Recognition of a cobalt-precorrin methyltransferase by a nanobody

A surface that mixes hydrophobic and charged side chains poses a double problem: a partner must cover the nonpolar groups without stripping water from charges it cannot compensate. The site on cobalt-precorrin-7 (C(5))-methyltransferase from Lactobacillales was of this kind, with leucines, phenylalanines and threonines lying among basic and acidic residues.

Target sequence: MITVTGIGPGEETLVLNRVLDEIKQAEIVIGSTRQLEIVPSTFTGLKKELPKKLSELEDFLQQEKAKRIVLLASGEPLLYGIGNWLSNKFDEEEIQIIPGISSMQYLFSRLKLSMNDTYLTSSHGKEPNFDLILSLPKVALVTDEKIGPFQIAEEIRRRGLNRTIFIGENLSYPEEKIRTFNESTVPNEKYEMNVVVLLDEG

Starting nanobody (VHH): QLQLVESGGGLVQAGGSLRLSCTASGSVYTMGWFRQGPGKEREFVASILWYTGDAYYVDSVKGRFTISRDNAKNTLYLQMNSLKSEDTAVYYCAALSLRGDRGKFHWGKGTRVTVSS

A model of the two together, with the target as the first chain:
């Protein structure tokens, strides 16, 4: 049985108790070096670092799937995470998915902003559907280096539109930075790992 | 309509200090300071999440400037210490108001800060 479990946005107190229960029952726990730090010192099974290639992870999981395996996922496994990959490679009866608190959910909580009717998307790896998302009143995006907060703001400006733009960097870590701009004031700078929230002005 | 009234700008020698104030006429969600130097675009300086007091700064002012709030007076402050010539700019107070899921950004008229060598 392969259990992928979300470990939350980063802060220890945002790791769900269910994660620790799954680790306790596991024979193998797989994650990055940082993700494995949440594993209690009382764990007696195998702690395995995530291999660099997903094909190597797949081969290992196929070989060992008769054991109780926990695969750690940052945030929420199905929100642009490794849980999507796992679901595409293994049958439903071979896997279990345990939710976690996403960085998007965390940002809305810090902002005390309703998540209702929010369109969730990403600029990671490709250009977002700007025609769609700039027709909607509330959008949340995970971004990357190529299409980050400044590039999103430039597109809003180019279209002659107005948005309130929240940018949350390093969410739930000590270096957390949460700033508010409009399309004209987003700085042209390098951003840390971030989430962008767009609100229609009205 | 939310109004923002700034004060505290002026002429100061390098190494000196100024304190900017901005009073809001109504409820605010976030407030901050931006500045625009000669021939430059408006840039972020510092901001505060109003309900938590959490403050954020651009790297060039970190350790020299302190943003703060007074909830009772509905007033934002920027304490500027160890001023440099590159801090010369018009400083703008900005605030976000929210009504439901709709945000509106408001600007003050600006207060000029000139740092002489």
């Amino acid at each position: 049985m392969i259990t992928v479990t979300g470990i939350g946005p980063g802060e220890e107190t945002l790791v769900l108790n269910r994660v620790l229960d799954e680790i306790k029952q596991a024979e193998i726990v797989i994650g990055s070096t940082r993700q494995l730090e949440i594993v209690p010192s009382t764990f007696t099974g195998l702690k395995k670092e995530l291999p660099k290639k997903l094909s190597e992870l797949e081969d290992f999981l196929q070989q060992e799937k008769a054991k109780r395996i926990v695969l750690l996922a940052s945030g929420e496994p199905l929100l642009y995470g490794i849980g999507n990959w796992l679901s595409n490679k293994f049958d439903e009866e071979e896997i279990q998915i345990i939710p976690g608190i996403s960085s998007m959910q965390y940002l809305f909580s810090r902002l005390k902003l309703s998540m209702n009717d929010t369109y969730l998307t990403s600029s990671h790896g490709k250009e977002p559907n700007f025609d769609l998302i700039l027709s909607l009143p509330k959008v949340a995006l995970v971004t990357d280096e190529k299409i980050g907060p400044f590039q999103i703001a430039e597109e809003i400006r180019r279209r002659g539109l107005n948005r309130t733009i929240f940018i949350g960097e390093n969410l739930s870590y000590p270096e957390e930075k949460i700033r508010t701009f409009n399309e004209s004031t987003v700085p042209n700078e390098k951003y840390e790992m971030n989430v962008v929230v767009l609100l229609d002005e009205g | 309509q939310l109004q923002l009234v700034e004060s505290g700008g002026g002429l100061v020698q390098a190494g000196g200090s100024l304190r900017l104030s901005c009073t809001a006429s109504g409820s605010v969600y976030t407030m901050g300071w931006f500045r625009q130097g000669p021939g430059k675009e408006r840039e972020f300086v510092a901001s505060i999440l109003w309900y938590t007091g959490d403050a954020y700064y651009v790297d060039s002012v970190k350790g020299r400037f302190t943003i703060s709030r007074d909830n009772a007076k509905n007033t934002l402050y920027l304490q500027m210490n160890s001023l440099k010539s590159e801090d010369t700019a018009v400083y703008y107070c900005a605030a976000l108001s929210l009504r439901g899921d709709r945000g509106k950004f408001h600007w003050g008229k600006g207060t000029r800060v000139t740092v002489s060598s």

Residues are numbered sequentially along each chain, not by an antibody scheme. All structures and outcomes described here were predicted by computation, and none was measured. Each trial modified the working design, the best variant up to that point, beginning with the starting nanobody.

Trial 1. Y29R, D54L and R102K were made together. The binder's Tyr29 had rested against target Leu111 and Phe166 and hydrogen-bonded to the Leu111 backbone, while Asp54 and Arg102 had formed salt bridges with target Arg110 and Asp200, respectively. The combination was a large predicted loss for binding and was discarded. The variant could not be placed reliably on the target. Removing an aromatic contact and an ion pair may have contributed, but no substitution could be blamed individually.

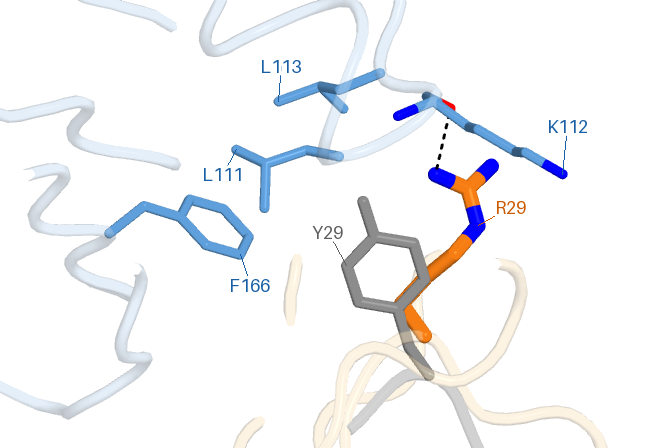
Y29R is shown near Leu111, Lys112, Leu113 and Phe166, with the old side chain gray, the new one orange and target residues blue. These views use one predicted model apiece and draw its polar contacts as dashes; only those that persist from model to model count as bonds in the text.

Trial 2. L98V shortened a binder leucine that had only grazed target Leu199. The modelled interface was much poorer than the working design's, and leucine stayed. Valine grazed the same residue, but the binder's Leu96 lost its packing against target Thr180, suggesting an indirect effect on the surrounding loop.

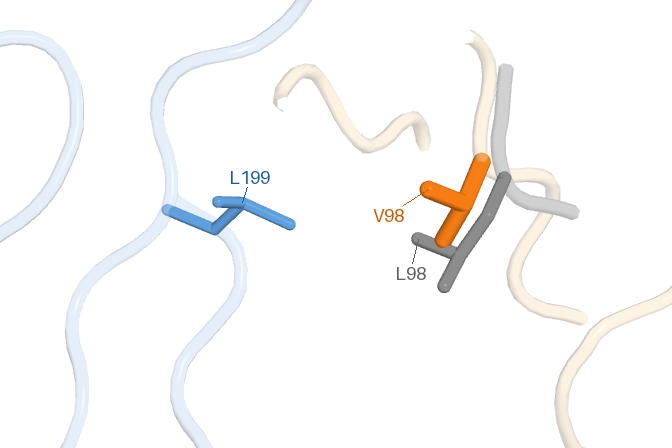
L98V is shown beside target Leu199.

Trial 3. L98F put an aromatic ring in place of the same leucine, at the fringe of target Leu199. Predicted binding was far weaker, and the substitution was dropped. No dependable arrangement of the complex emerged; the rigid ring may have been too bulky for this position.

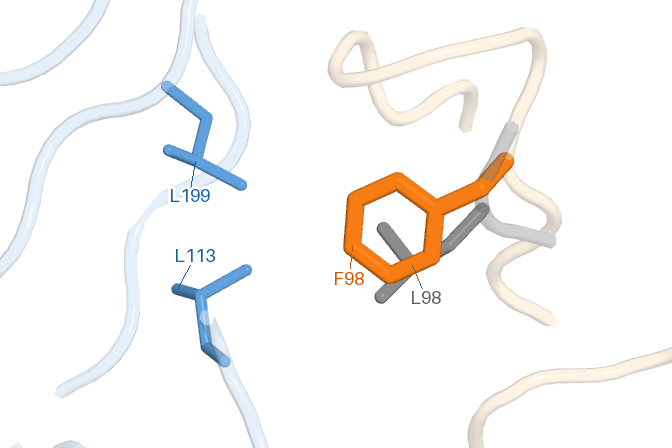
L98F is shown with target Leu113 and Leu199.

Trial 4. Y29L, T30S and Y51Q altered the binder's Tyr29, which had engaged target Leu111 and Phe166, and its Thr30 and Tyr51, which had scarcely reached target Thr180 and Lys112, respectively. The variant's computed affinity rose, and it became the working design. Leu29 lay against Leu111, Ser30 hydrogen-bonded to Thr180, and Gln51 to Lys112. The tyrosine's bond to the Leu111 backbone was gone, as was the salt bridge from binder Arg102 to target Asp200. The new polar contacts may have outweighed these losses, though the credit belonged to the set as a whole.

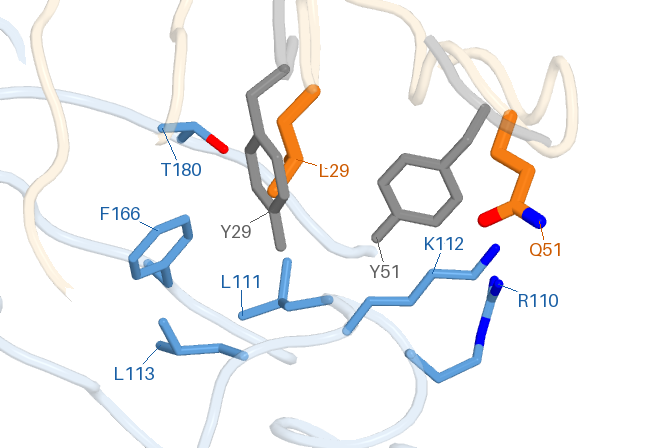
Y29L and Y51Q are shown with target residues including Leu111, Lys112, Phe166 and Thr180.

Trial 5. L98V was made in this new background, where the binder's Leu98 had packed against target Leu113. The substitution was predicted to favor complex formation and was kept. Valine preserved that contact, while binder Leu29 shifted from target Leu111 to Phe166. Since the same substitution had fared badly in trial 2, its value apparently depended on the residues at binder positions 29, 30 and 51, or some of them.

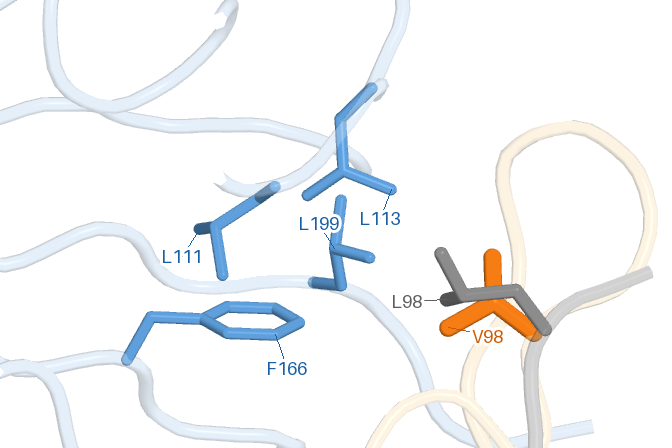
L98V is shown with target Leu111, Leu113, Phe166 and Leu199.

Trial 6. S30R replaced the binder serine that had hydrogen-bonded to target Thr180. Expected binding went down sharply, so serine remained. The complex had no well-defined geometry, plausibly because a long, charged side chain could not fit where a small hydroxyl had met the target strand.

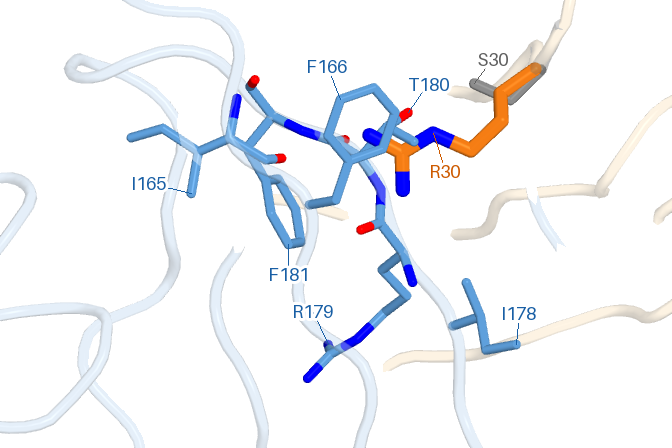
S30R is laid onto the earlier design's pose, near target Phe166, Ile178, Arg179 and Thr180.

Trial 7. G103H added a side chain to a binder glycine whose backbone had hydrogen-bonded to target Thr164 and to the backbones of Asp200 and Gly202. It was roughly binding-neutral in the prediction and was not adopted. Histidine instead bonded to the backbones of target Leu111 and Lys112 and packed against Leu113, Phe166 and Leu199. Binder Glu41 paired with target Arg157, and binder Arg42 met target Thr185, but the binder's Leu29, Ser30 and Leu96 each lost a contact. One set of interactions seemed to have been traded for another of similar worth.

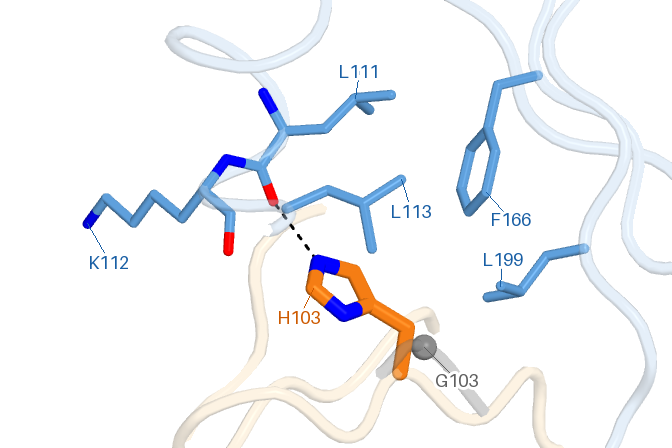
G103H is shown near target Leu111, Lys112, Leu113, Phe166 and Leu199, with the old binder laid onto the new pose.

Trial 8. Q51D, D54E and V98I were combined. The binder's Gln51 by now only brushed target Lys112, its Asp54 paired with target Arg110 close to the like-charged Glu176, and its Val98 touched target Leu113. The modelled interface was about as good as before, and the working design stood. Asp51 formed a salt bridge with Lys112, while Glu54 and Ile98 repeated their predecessors' contacts. The added ion pair may have done little more than repay the cost of shedding water.

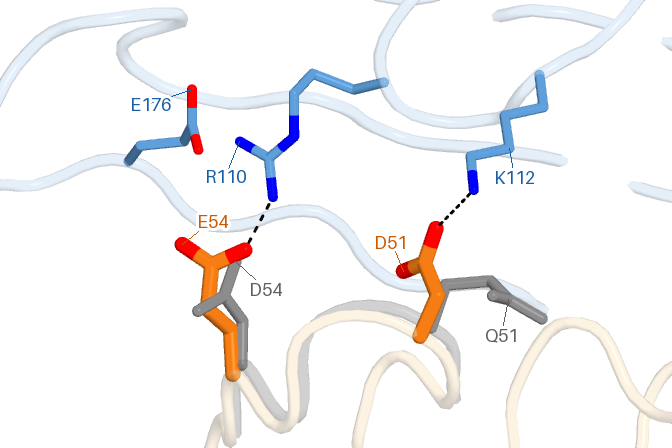
D54E and Q51D are shown with target Arg110, Lys112 and Glu176.

Trial 9. S97E introduced a charge at a binder position that had made no persistent contact with the target. Predicted binding was stronger, and the substitution was carried forward. Glutamate found no steady partner on the target either, so the contacts did not explain the gain.

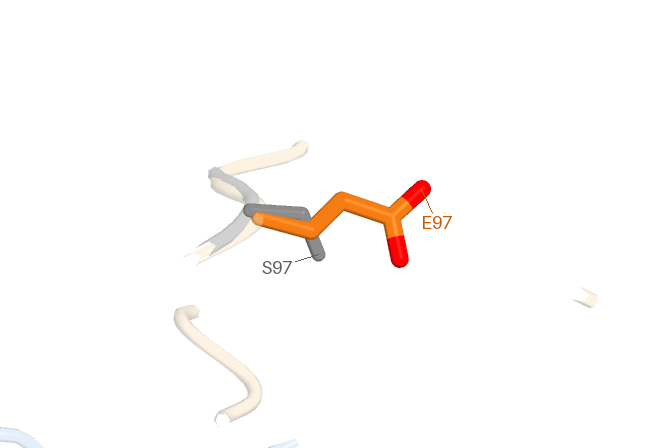
S97E is shown, with no target residue close enough to be drawn.

Trial 10. G103P replaced the binder glycine whose backbone had bonded to target Thr164, Asp200 and Gly202. Computed affinity sank far below that of the working design, which kept its glycine. Proline lay against target Leu113 and Leu199 without those bonds, and the binder's Leu29, Ser30 and Leu96 lost the same contacts as in trial 7. Rigid and lacking an amide hydrogen, proline probably could neither maintain the original bonds nor supply alternatives as histidine had.

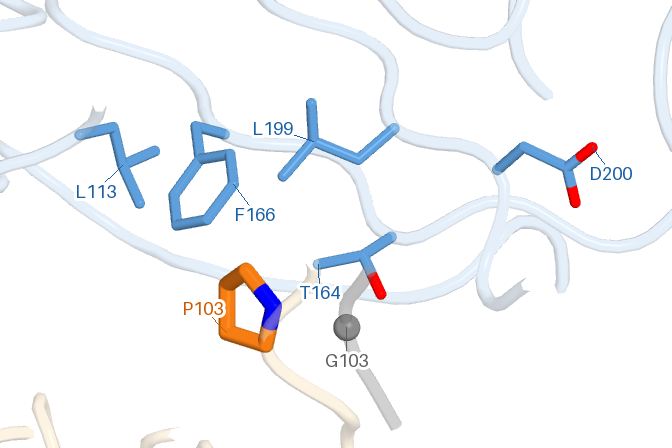
G103P is shown with target Leu113, Thr164, Phe166, Leu199 and Asp200.

Trial 11. Y56D, D101S and G103Q were made together. The binder's Tyr56 had covered target Lys177, Ile178 and Arg179, its Asp101 had paired with target Lys138, and its Gly103 had made the backbone bonds just described. The set was predicted to disfavor complex formation strongly and was rejected. No reliable binding geometry was found. Loss of aromatic packing, the ion pair or glycine's flexibility could each have contributed.

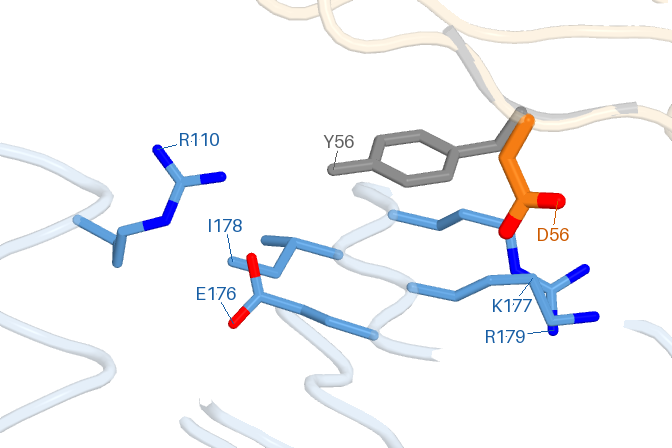
Y56D is laid onto the earlier design's pose, near target Glu176, Lys177, Ile178 and Arg179.

Trial 12. D101E lengthened the binder aspartate that had both packed against and formed a salt bridge with target Lys138. Expected binding stayed about where it was, and aspartate was retained. Glutamate kept the bridge without the packing, suggesting that charge mattered more here than length.

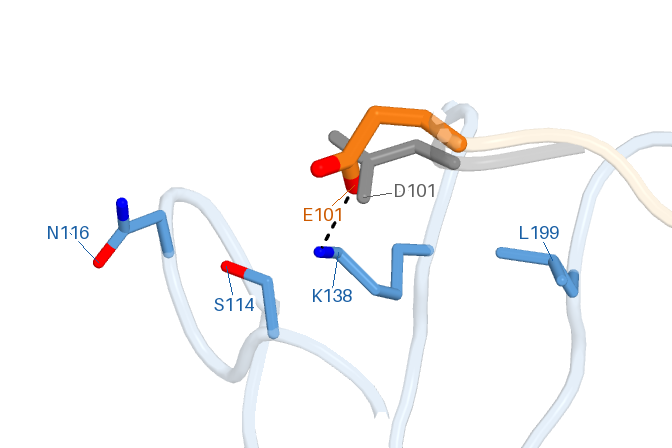
D101E is shown with target Ser114, Asn116, Lys138 and Leu199.

Trial 13. L49W enlarged a binder leucine that had rested on target Ile178. It was a predicted loss for binding and was set aside. Tryptophan spread over target Leu111, Phe166, Ile178, Arg179 and Thr180, and both it and binder Tyr56 hydrogen-bonded to the Ile178 backbone. However, binder Leu29 lost Phe166 and binder Ser30 lost its bond to Thr180. The indole apparently gained its contacts at its neighbors' expense, without fully replacing what they had provided.

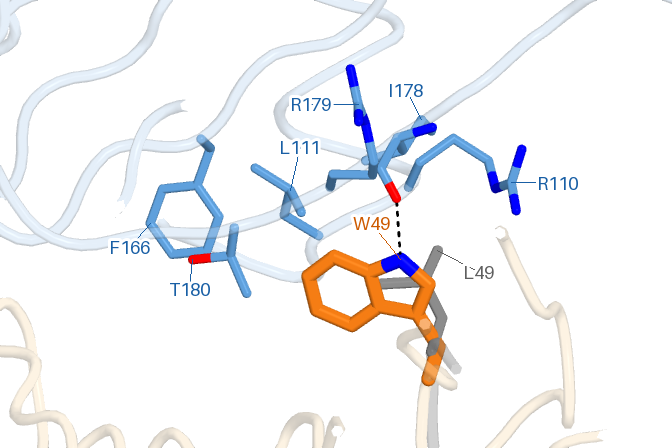
L49W is shown with target residues including Leu111, Phe166, Ile178 and Thr180.

Trial 14. F105W expanded a binder ring that had lain against target Thr180 and Phe181. The modelled interface was about equal to the working design's, and phenylalanine stayed. Tryptophan kept both contacts, reached target Asn182 and bonded to the Phe181 backbone, while binder Gly103 lost its bond to target Thr164. These changes may have cancelled out.

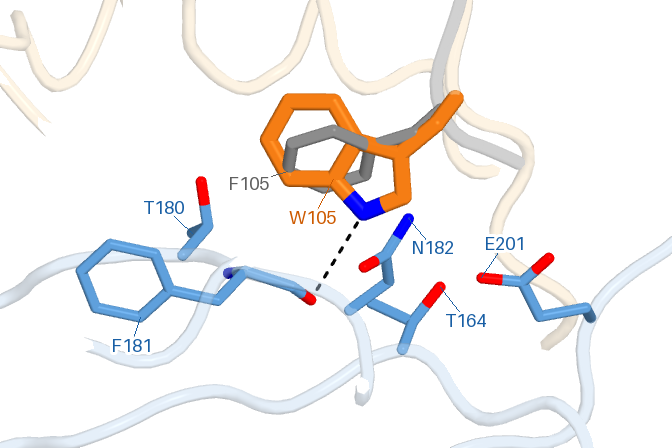
F105W is shown with target Thr164, Thr180, Phe181, Asn182 and Glu201.

Trial 15. V98I added a carbon to a binder valine that, in the current working design, only skimmed target Leu113 and Leu199. Predicted binding was essentially the same, so valine remained. Isoleucine packed more fully against Leu113, which suggested that closer contact there was worth little.

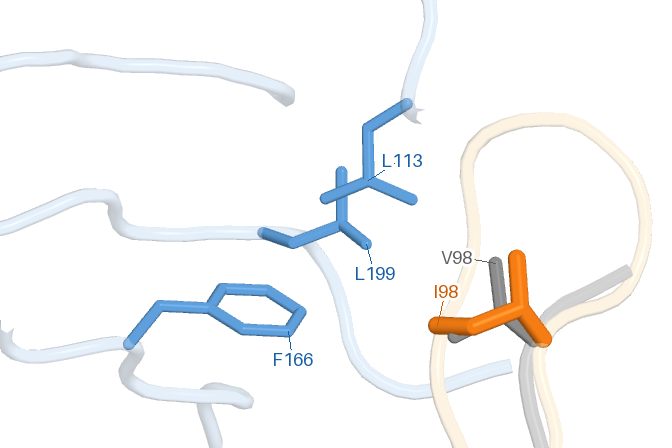
V98I is shown with target Leu113, Phe166 and Leu199.

Trial 16. R102T replaced a binder arginine that had lain against target Asp200 and Gly202 and hydrogen-bonded to the Glu201 backbone. Computed affinity stayed roughly level, and the working design was unchanged. Threonine kept the packing without the hydrogen bond, implying that neither that bond nor the positive charge was essential in this background.

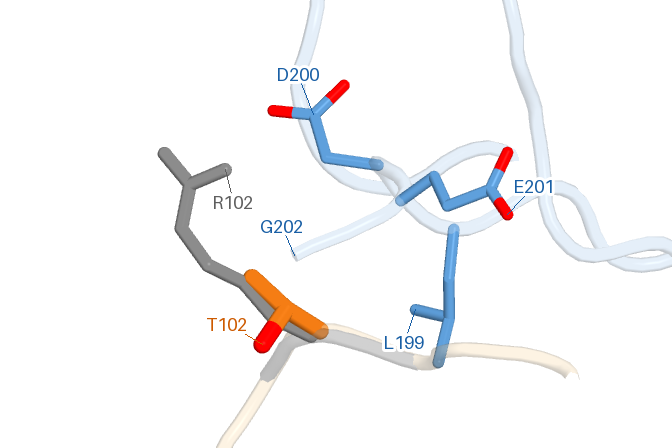
R102T is shown with target Leu199, Asp200, Glu201 and Gly202.

Trial 17. L29W, Y56I and L96N changed three packing residues of the binder. Leu29 had touched target Phe166, Tyr56 had covered target Lys177 through Arg179, and Leu96 had met target Thr164, Phe166 and Thr180. Complex formation was predicted to be much less favorable, and the variant was discarded. Its position on the target was uncertain. Crowding at 29, loss of the ring at 56 and a polar amide at 96 were all plausible causes that this trial could not separate.

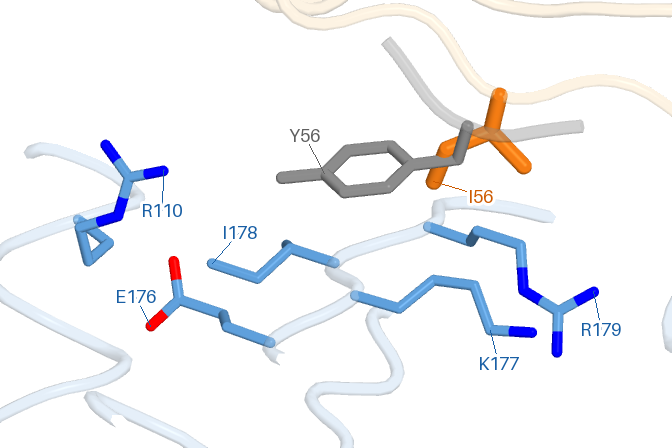
Y56I is shown with target Arg110, Glu176, Lys177, Ile178 and Arg179.

The best design overall was that of trial 9, carrying Y29L, T30S, Y51Q, S97E and L98V. Its predicted binding was far better than the starting nanobody's, and its interface was modelled with confidence.

Final sequence: QLQLVESGGGLVQAGGSLRLSCTASGSVLSMGWFRQGPGKEREFVASILWQTGDAYYVDSVKGRFTISRDNAKNTLYLQMNSLKSEDTAVYYCAALEVRGDRGKFHWGKGTRVTVSS

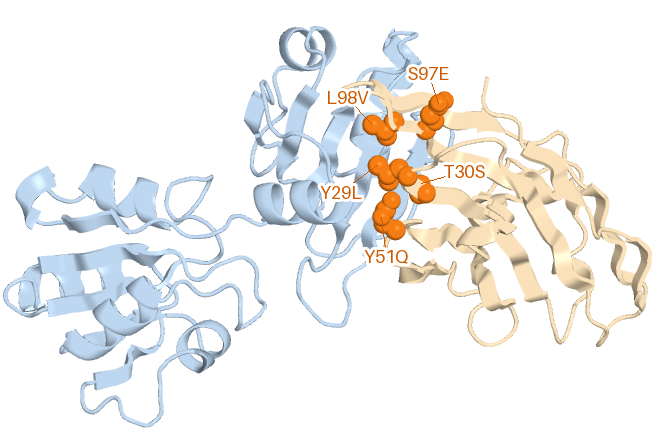
The whole final complex is shown with the target pale blue, the binder pale orange and the side chains that differ from the start as orange spheres.

The predictions favored a binder that covered the target's strands with nonpolar side chains. Leucines at binder positions 29 and 96 met Phe166, Leu49 met Ile178, and Tyr56 lay across Lys177 to Arg179. An aromatic residue at 105, either phenylalanine or tryptophan, covered Thr180 and Phe181. The binder's Phe34, Phe44 and Trp107 extended this surface over target Arg179, Phe181 and Thr185, although they were never varied.

Around that core, the favored design placed a small hydroxyl at binder position 30 for target Thr180, and acidic residues at 54 and 101 for target Arg110 and Lys138, where either chain length appeared acceptable. Glycine at 103 supplied backbone hydrogen bonds, with histidine a comparable alternative through different contacts. Glutamate was preferred to serine at 97 for no visible reason, and position 102 tolerated threonine. Valine or isoleucine suited 98 once Leu29, Ser30 and Gln51 were present.

The predictions argued against arginine at 30, tryptophan at 49, proline at 103 and, in the starting background, phenylalanine or valine at 98. They also disfavored combinations that changed the chemistry of several established contacts at once. Additional contacts alone did not ensure better predicted binding, particularly when neighboring residues had to give up their own.